Mutating a minibinder against an archaeal AsnC/Lrp ligand-binding domain

The target was the transcription regulator AsnC/Lrp ligand binding domain-containing protein from a Candidatus Lokiarchaeota archaeon.

Target sequence: MKLIIINIKMTECYIFLKIQTGFVEDAVLKLKEMEEVSEANVVTGSIDAIVKVQGDDIQMISNVILKRIHRIDGIERTSTHFIVPL

Starting design, a helical minibinder of 92 residues: SNERRAEIIERVEELLEEIEEYLEQLRKLKPTEFSDSLINLFEQLANFLEYMLEELQDGDDEEDEEDAEFLLEQYEEIFEQFEAHFKRVIAQ

Predicted starting complex, target first:
């Protein structure tokens, strides 16, 4: 009897966001609505929010960034940081 | 423009070549969870860059140029950071 092990590996990243003043709350709420977003938080410091995104691979995540995240009103800059699993 | 598109294509090709060179080096190491994760991420990045290159070479959508330039700056920096970490791992 052969045991079949199915490995489901997700690619994850943190995206650091600079968001125009006055848009932070609305932008983060929109990010929280996205299926690909597992966490979205307003933070203190030099960036305005940190978002955790997951997808099948970098191509899927890149498309989410380009087609969805980048188009949210008020987002000025993104910085993508892929998670290296240990 | 054709000049902008050609410059972006060249940047993608250069980054892809660098990534494949470091993949070759990583594959020679004794496998660990960390080295396997780096290989997987670099392979995914290379696959995406090949996809981006195909979109740019098909060759008449200005949105593809803008999309490519927006991500390329970020992903060039991601690779440079991985490369720096990779060099530290090999130097042990």
């Amino acid at each position: 009897m052969k045991l079949i092990i199915i490995n489901i590996k997700m690619t994850e990243c943190y995206i650091f966001l600079k968001i125009q003043t006055g848009f932070v709350e609305d932008a983060v709420l929109k990010l929280k609505e996205m299926e690909e977003v597992s966490e979205a938080n307003v933070v203190t410091g030099s960036i305005d929010a940190i978002v955790k995104v997951q997808g099948d691979d970098i191509q899927m995540i890149s498309n989410v960034i380009l087609k969805r995240i980048h188009r949210i009103d008020g987002i000025e800059r993104t910085s993508t940081h892929f998670i290296v699993p240990l | 423009s054709n000049e902008r598109r050609a410059e972006i294509i060249e940047r993608v090709e250069e980054l892809l070549e660098e990534i494949e060179e470091y993949l070759e080096q990583l594959r020679k190491l004794k496998p660990t969870e960390f080295s396997d994760s780096l290989i997987n991420l670099f392979e995914q990045l290379a696959n995406f860059l090949e996809y981006m290159l195909e979109e740019l070479q098909d060759g008449d959508d200005e949105e593809d140029e803008e999309d490519a330039e927006f991500l390329l700056e970020q992903y060039e920096e991601i690779f440079e950071q991985f490369e720096a970490h990779f060099k530290r791992v090999i130097a042990q």

The site on the target comprised a helical stretch from Ile58 to Arg71, strand residues including Thr11, Thr80 and Phe82, and a tail ending in Val84, Pro85 and Leu86. The binder faced it with its second and third helices.

All structures and outcomes were computed, with each effect judged by comparing predicted interfaces, and nothing was measured. Each step mutated the incumbent, the best design so far, which was replaced only when a variant was predicted to bind better.

Applied to the starting design, M52I was predicted to favor binding. Neither methionine nor isoleucine at this second-helix position held a steady target contact. Elsewhere, binder Tyr51 gained a hydrogen bond to target Asn63 and binder Phe70 reached target Ile65, while binder Glu63 lost its salt bridge and binder Gln74 lost hydrogen bonds. The branched side chain may have acted indirectly, by adjusting how the helices sat. M52I was kept.

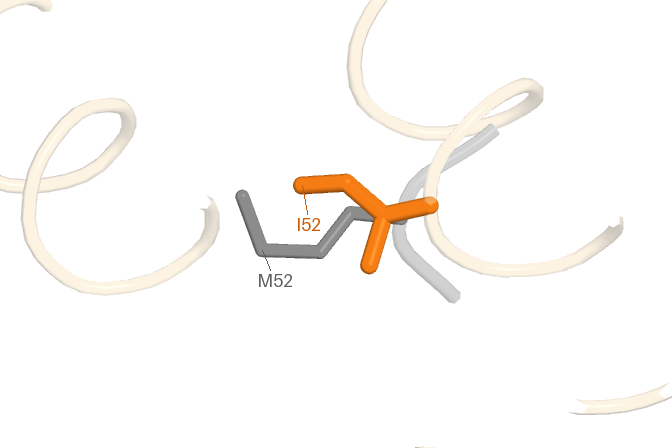
The M52I site, with no target residue close enough to draw; close-ups show the old side chain in gray, the new in orange and target residues in blue. These views use one predicted model apiece and draw its polar contacts as dashes; the description keeps to bonds found in a majority of the models.

The S37T+L41S variant probably bound less strongly, according to the prediction. On the second helix, Ser37 had hydrogen-bonded to the backbone of target Pro85, whereas threonine only rested against that residue. Leu41 had covered target Val84, but the small, polar serine merely grazed target Ile58. Either loss could have loosened the hold on the target's tail.

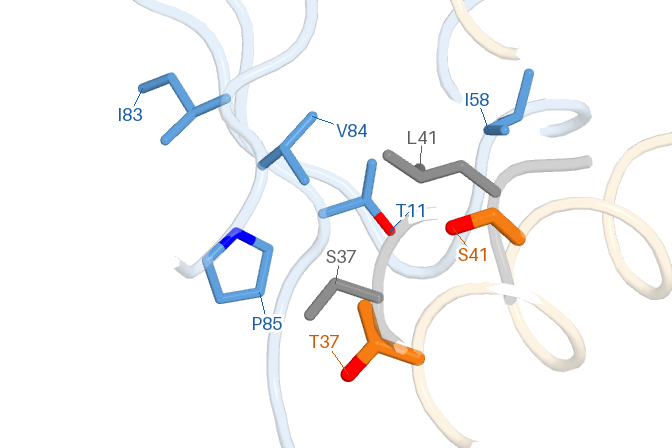
S37T+L41S with target Thr11, Ile58, Ile83, Val84 and Pro85.

The binder carrying L38A+E63P was predicted to underperform the incumbent by a wide margin. Binder Leu38 had only brushed target Val84, as had the loop residue Glu63 with target Arg71, and neither replacement made steady contact. Binder residues 33, 34 and 37 also lost interactions with the tail. Alanine may have removed internal support, or proline may have strained the loop.

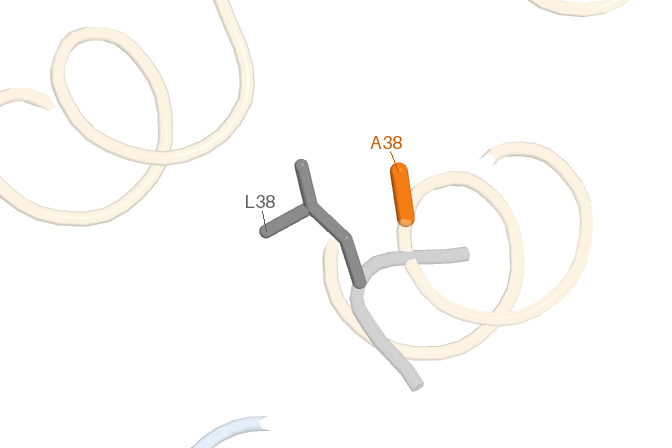
The L38A site, with no target residue near enough to draw.

E33F+Q81L was likely a large setback for predicted binding. Binder Phe33 lay against target Leu86, as the glutamate had. On the third helix, Leu81 touched target His81 but could not reproduce the hydrogen bond from Gln81 to the backbone of target Thr80. Binder Phe48 also slipped off target Ile58. Added hydrophobicity did not help, though neither mutation could be blamed individually.

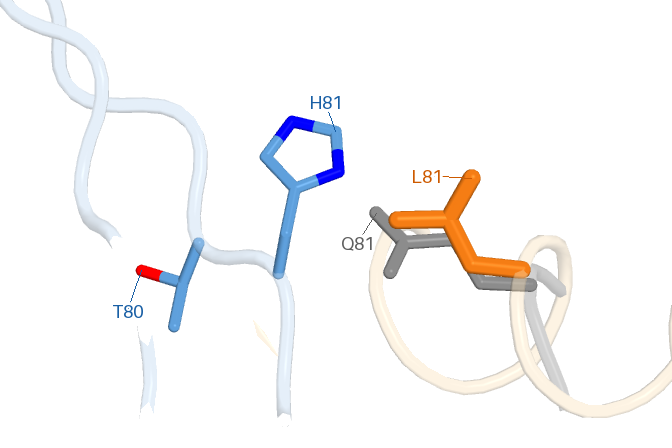
Q81L with target Thr80 and His81.

The Y51I+Y75Q variant was computed to be a better binder than the incumbent. Binder Tyr51 had contacted target Gln59 and hydrogen-bonded to target Asn63, while isoleucine only skimmed Gln59. On the third helix, Tyr75 had by then no steady contact, and glutamine formed a hydrogen bond to target Ser62. A slimmer polar partner for that hydroxyl plausibly helped, but the mutations were not separated. Both were carried forward.

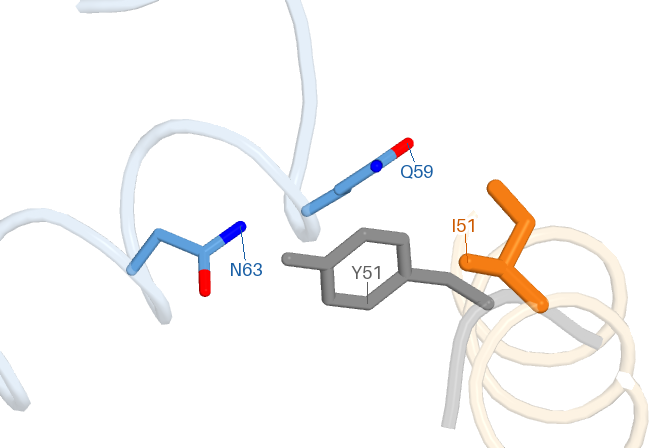
Y51I with target Gln59 and Asn63.

Applied to this new incumbent, F70H disfavored binding in the model. Binder Phe70, on the third helix, had lain against target Leu66 and His70. Histidine retained only Leu66, and binder Asp67 lost its own contact with that leucine. The smaller, more polar ring was apparently a poorer cover for this largely hydrophobic patch.

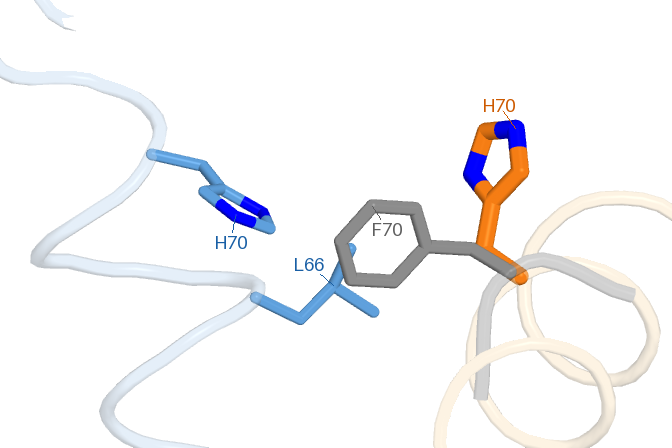
F70H with target Leu66 and His70.

The L45I+F48W variant was expected to bind much less strongly. Both second-helix positions actually gained contact: Ile45 settled against target Ile58, which leucine had just grazed, and Trp48 added target Asn63 to the Gln59 and Ser62 that phenylalanine had covered. The contacts did not explain the decline, although a bulky indole or a beta-branched residue may have fitted awkwardly.

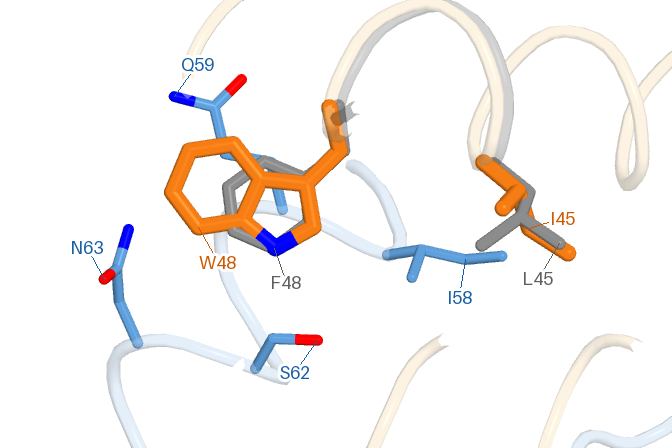
L45I+F48W with target Ile58, Gln59, Ser62 and Asn63.

The binder carrying Q81K fell far short of the incumbent in predicted binding. Binder Gln81 had hydrogen-bonded to the backbone of target Thr80. With lysine, the complex could not be modelled reliably, so its new contacts were unknown. A long, positively charged side chain may have been unwelcome beside this strand.

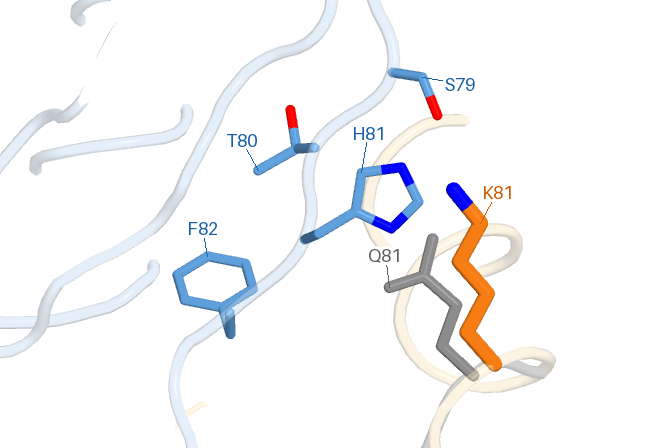
Q81K, laid onto the earlier design's pose, with target Ser79, Thr80, His81 and Phe82.

E33P+E63L was likely an improvement, by the computed comparison. Binder Pro33 met target Leu86 just as glutamate had, and loop position 63 had no steady target contact before or after, so the contacts left the gain unexplained. Proline may have steadied the beginning of the second helix, or shedding negative charge may have helped. The pair joined the incumbent.

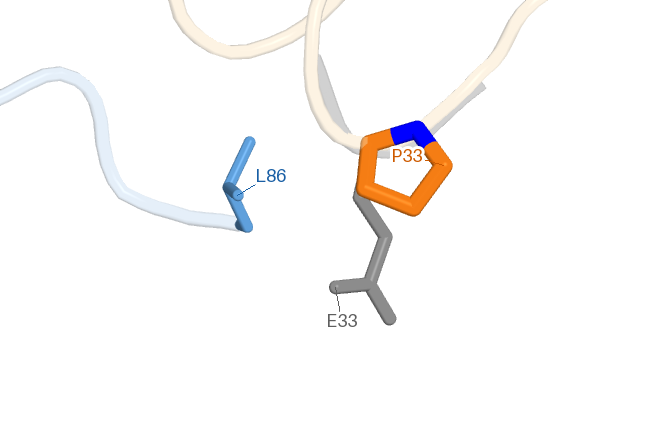
E33P with target Leu86.

The D64S variant was predicted to be about as good a binder as the incumbent. Neither aspartate nor serine at this binder loop position engaged the target, and removing this particular charge made no evident difference. It was not adopted.

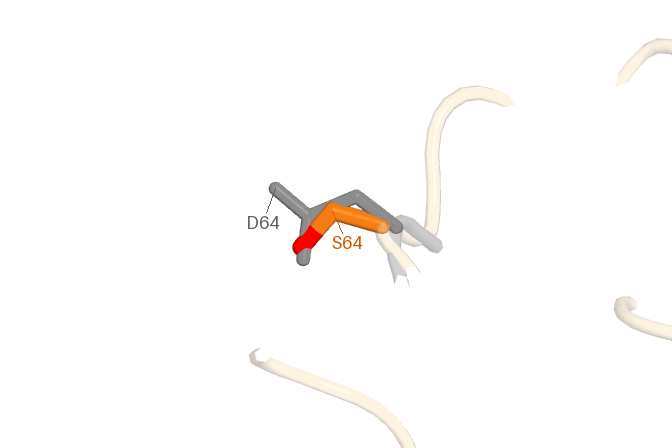
The D64S site, with no target residue within drawing range.

Applied to the incumbent, E24R+Q81G was roughly binding-neutral in the model. Binder position 24, on the first helix, stayed clear of the target with either charge. Gly81 gave up the hydrogen bond to the backbone of target Thr80. Unless Arg24 compensated, that bond was dispensable, which suggested that lysine had suffered from what it introduced more than from what it removed. The incumbent stayed.

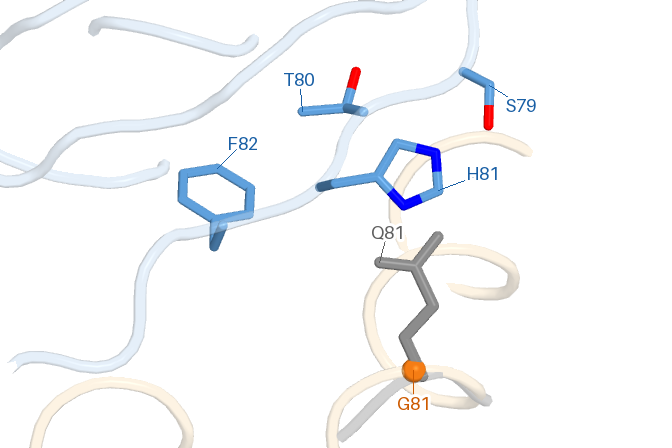
Q81G with target Ser79, Thr80, His81 and Phe82.

The Q75Y+F82M variant probably bound far less strongly, the prediction indicated. The restored binder Tyr75 kept a hydrogen bond to target Ser62 and added one to the backbone of target Ile58. Further along the third helix, however, binder Phe82 had nestled against target Ile58 and Phe82, and methionine held neither. Losing that aromatic packing may have outweighed the new bond, or tyrosine may have crowded its neighbors.

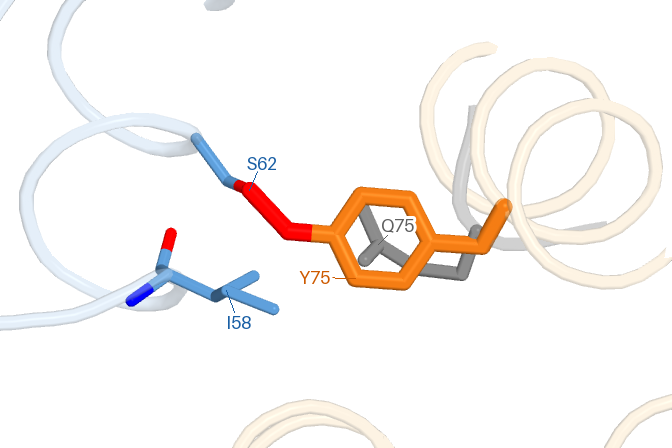
Q75Y with target Ile58 and Ser62.

The binder carrying I51E+A84V approximately matched the incumbent in predicted binding. Binder Glu51 skimmed target Gln59 as lightly as isoleucine had, and third-helix position 84 made no steady contact as alanine or valine. Position 51 thus seemed peripheral enough to accept either a hydrophobic or a charged residue. Neither mutation was kept.

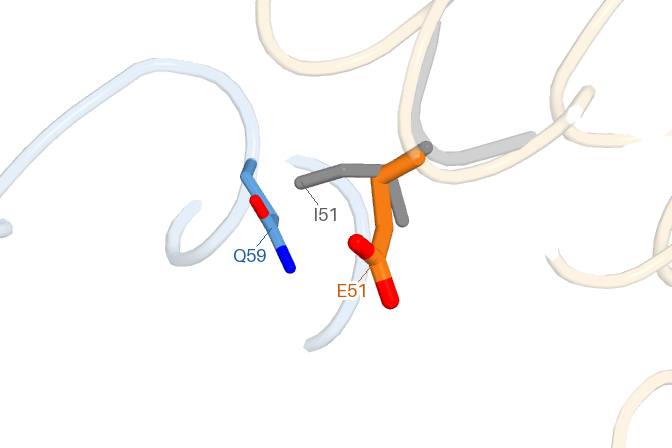
I51E with target Gln59.

E54S was likely a wash for predicted binding. This second-helix position had no lasting target contact with either side chain, consistent with its indifference to a smaller, uncharged residue. The incumbent was unchanged.

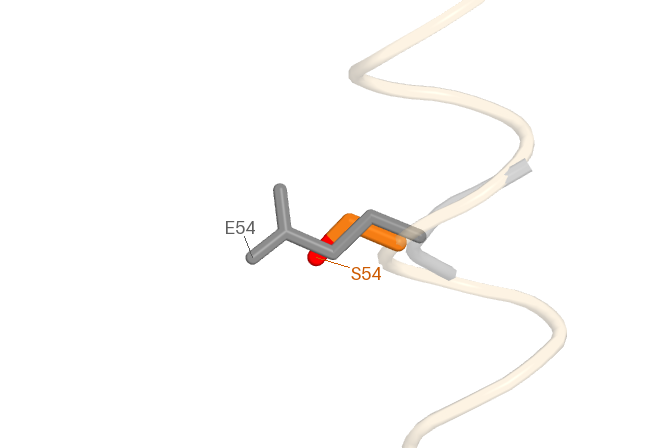
The E54S site, with no target residue close enough to show.

The F82Q variant was computed to be a worse binder than the incumbent. Where the binder's phenyl ring had lain against target Ile58 and Phe82, the polar glutamine only brushed Ile58. New contacts from binder Glu77 and Ile78 did not make up the difference. This lone mutation supported the inference that these hydrophobic target residues favored an aromatic partner.

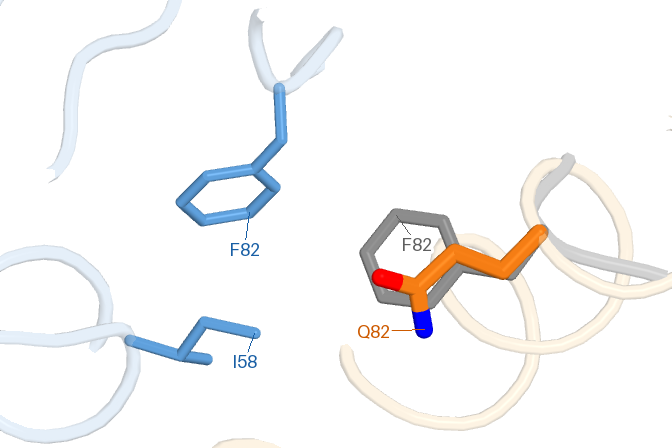
F82Q with target Ile58 and Phe82.

Applied to the incumbent, S37L+Q74H was predicted to disfavor binding strongly. Binder Leu37 still touched target Val84 and Pro85 but, like threonine earlier, lacked serine's backbone hydrogen bond. On the third helix, His74 kept glutamine's contact with target Ile65 and added hydrogen bonds to target Ser62 and Thr80. Meanwhile binder Pro33, Leu41 and Gln44 lost interactions, suggesting that the second helix had been displaced.

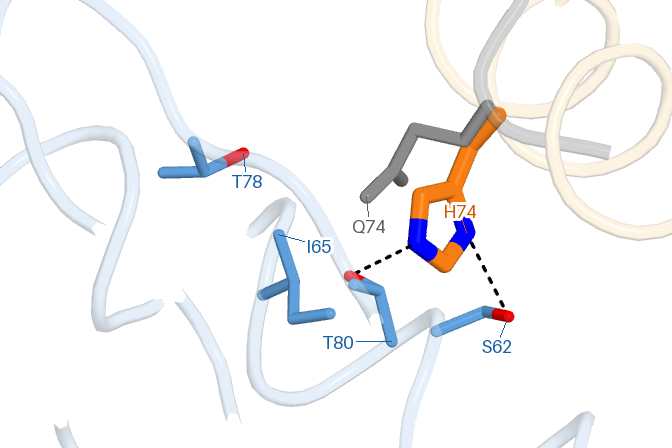
Q74H with target Ser62, Ile65, Thr78 and Thr80.

The F48Y+F70L variant was expected to bind less strongly. Binder Tyr48 preserved the contacts with target Gln59 and Ser62. Binder Leu70, however, held none of the phenylalanine's contacts with target Ile65, Leu66 and His70, and nearby binder Asp67 and Leu71 lost contacts too. Given the histidine result, position 70 was the likelier cause, with hydrophobicity alone apparently insufficient there.

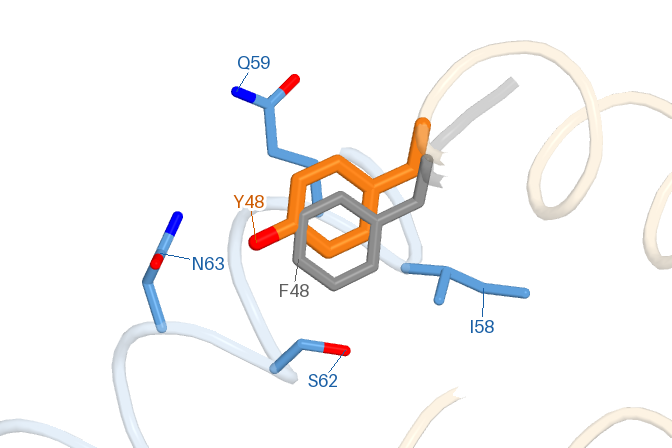
F48Y with target Ile58, Gln59, Ser62 and Asn63.

The binder carrying L41F+Q75I greatly underperformed the incumbent in modelled binding. Binder Phe41 spread beyond target Val84 to Ile58, Phe82 and Pro85, but binder Gln44 lost its hydrogen bond to target Thr11. Binder Ile75 could not hydrogen-bond to target Ser62 and made no steady contact. The wider hydrophobic footprint may not have repaid those polar losses.

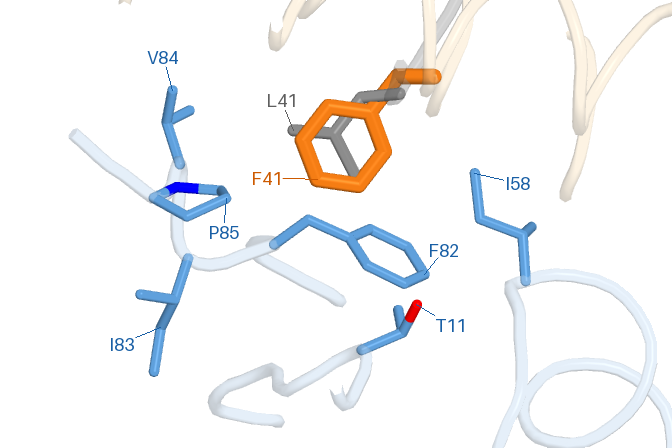
L41F with target Thr11, Ile58, Phe82, Ile83, Val84 and Pro85.

D67F was likely a major setback for predicted binding. Binder Asp67, early in the third helix, had rested against target Leu66, whereas phenylalanine lay against target Lys67 instead. Binder Phe70 lost target Ile65, and binder Leu71 lost target Ser62. The large ring may have disturbed this helix's seating, and it removed a negative charge near basic target residues.

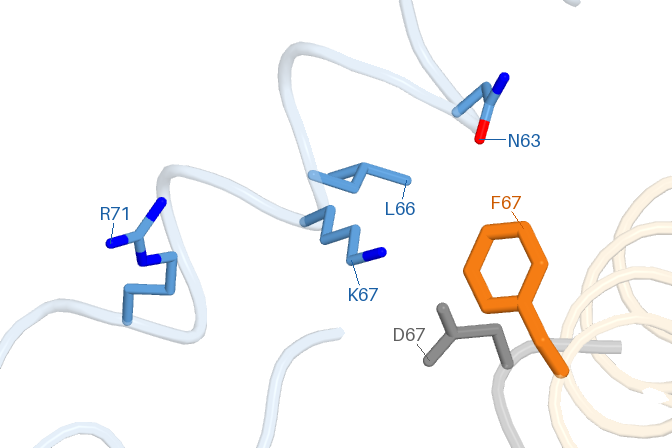
D67F with target Asn63, Leu66, Lys67 and Arg71.

The best design overall carried E33P+Y51I+M52I+E63L+Y75Q. It was predicted to bind far better than the starting design, with a confidently modelled interface.

Final sequence: SNERRAEIIERVEELLEEIEEYLEQLRKLKPTPFSDSLINLFEQLANFLEIILEELQDGDDELDEEDAEFLLEQQEEIFEQFEAHFKRVIAQ

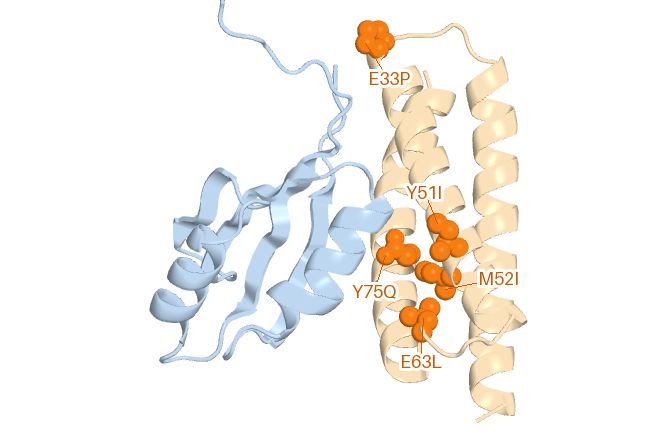
The whole final complex, with the target in pale blue, the binder in pale orange and side chains that differ from the start as orange spheres.

For this target, the predictions favored aromatic rings at two binder positions: Phe70 against target Ile65, Leu66 and His70, and Phe82 against target Ile58 and Phe82. They also favored retaining the compact, acidic Asp67 beside target Leu66. Single mutations supported each of these preferences. Binder Leu71 and Ile78 supplied further hydrophobic packing but were never varied.

Along the target's tail, the preferred design placed Pro33, Phe34 and the medium-sized Leu41 against target Val84 and Leu86, with a small Ser37 hydrogen-bonding to the backbone of target Pro85. Binder Gln44 bonded to target Thr11 and the Ile58 backbone, Phe48 covered target Gln59 and Ser62, and Gln75 offered that serine a polar partner. These positions were changed only in pairs or not at all, so their individual importance was less certain.

The predictions argued against lysine at binder position 81, bulk at 67, and smaller or more polar residues at 70 and 82. With the doubt that paired mutations leave, they also discouraged leucine at 81 and larger side chains at 37, 41 and 48. Binder positions 24, 51, 54, 64 and 84 appeared tolerant. Extra contacts often accompanied weaker predicted binding, so the favored designs preserved the existing fit while changing mostly its edges and supporting residues.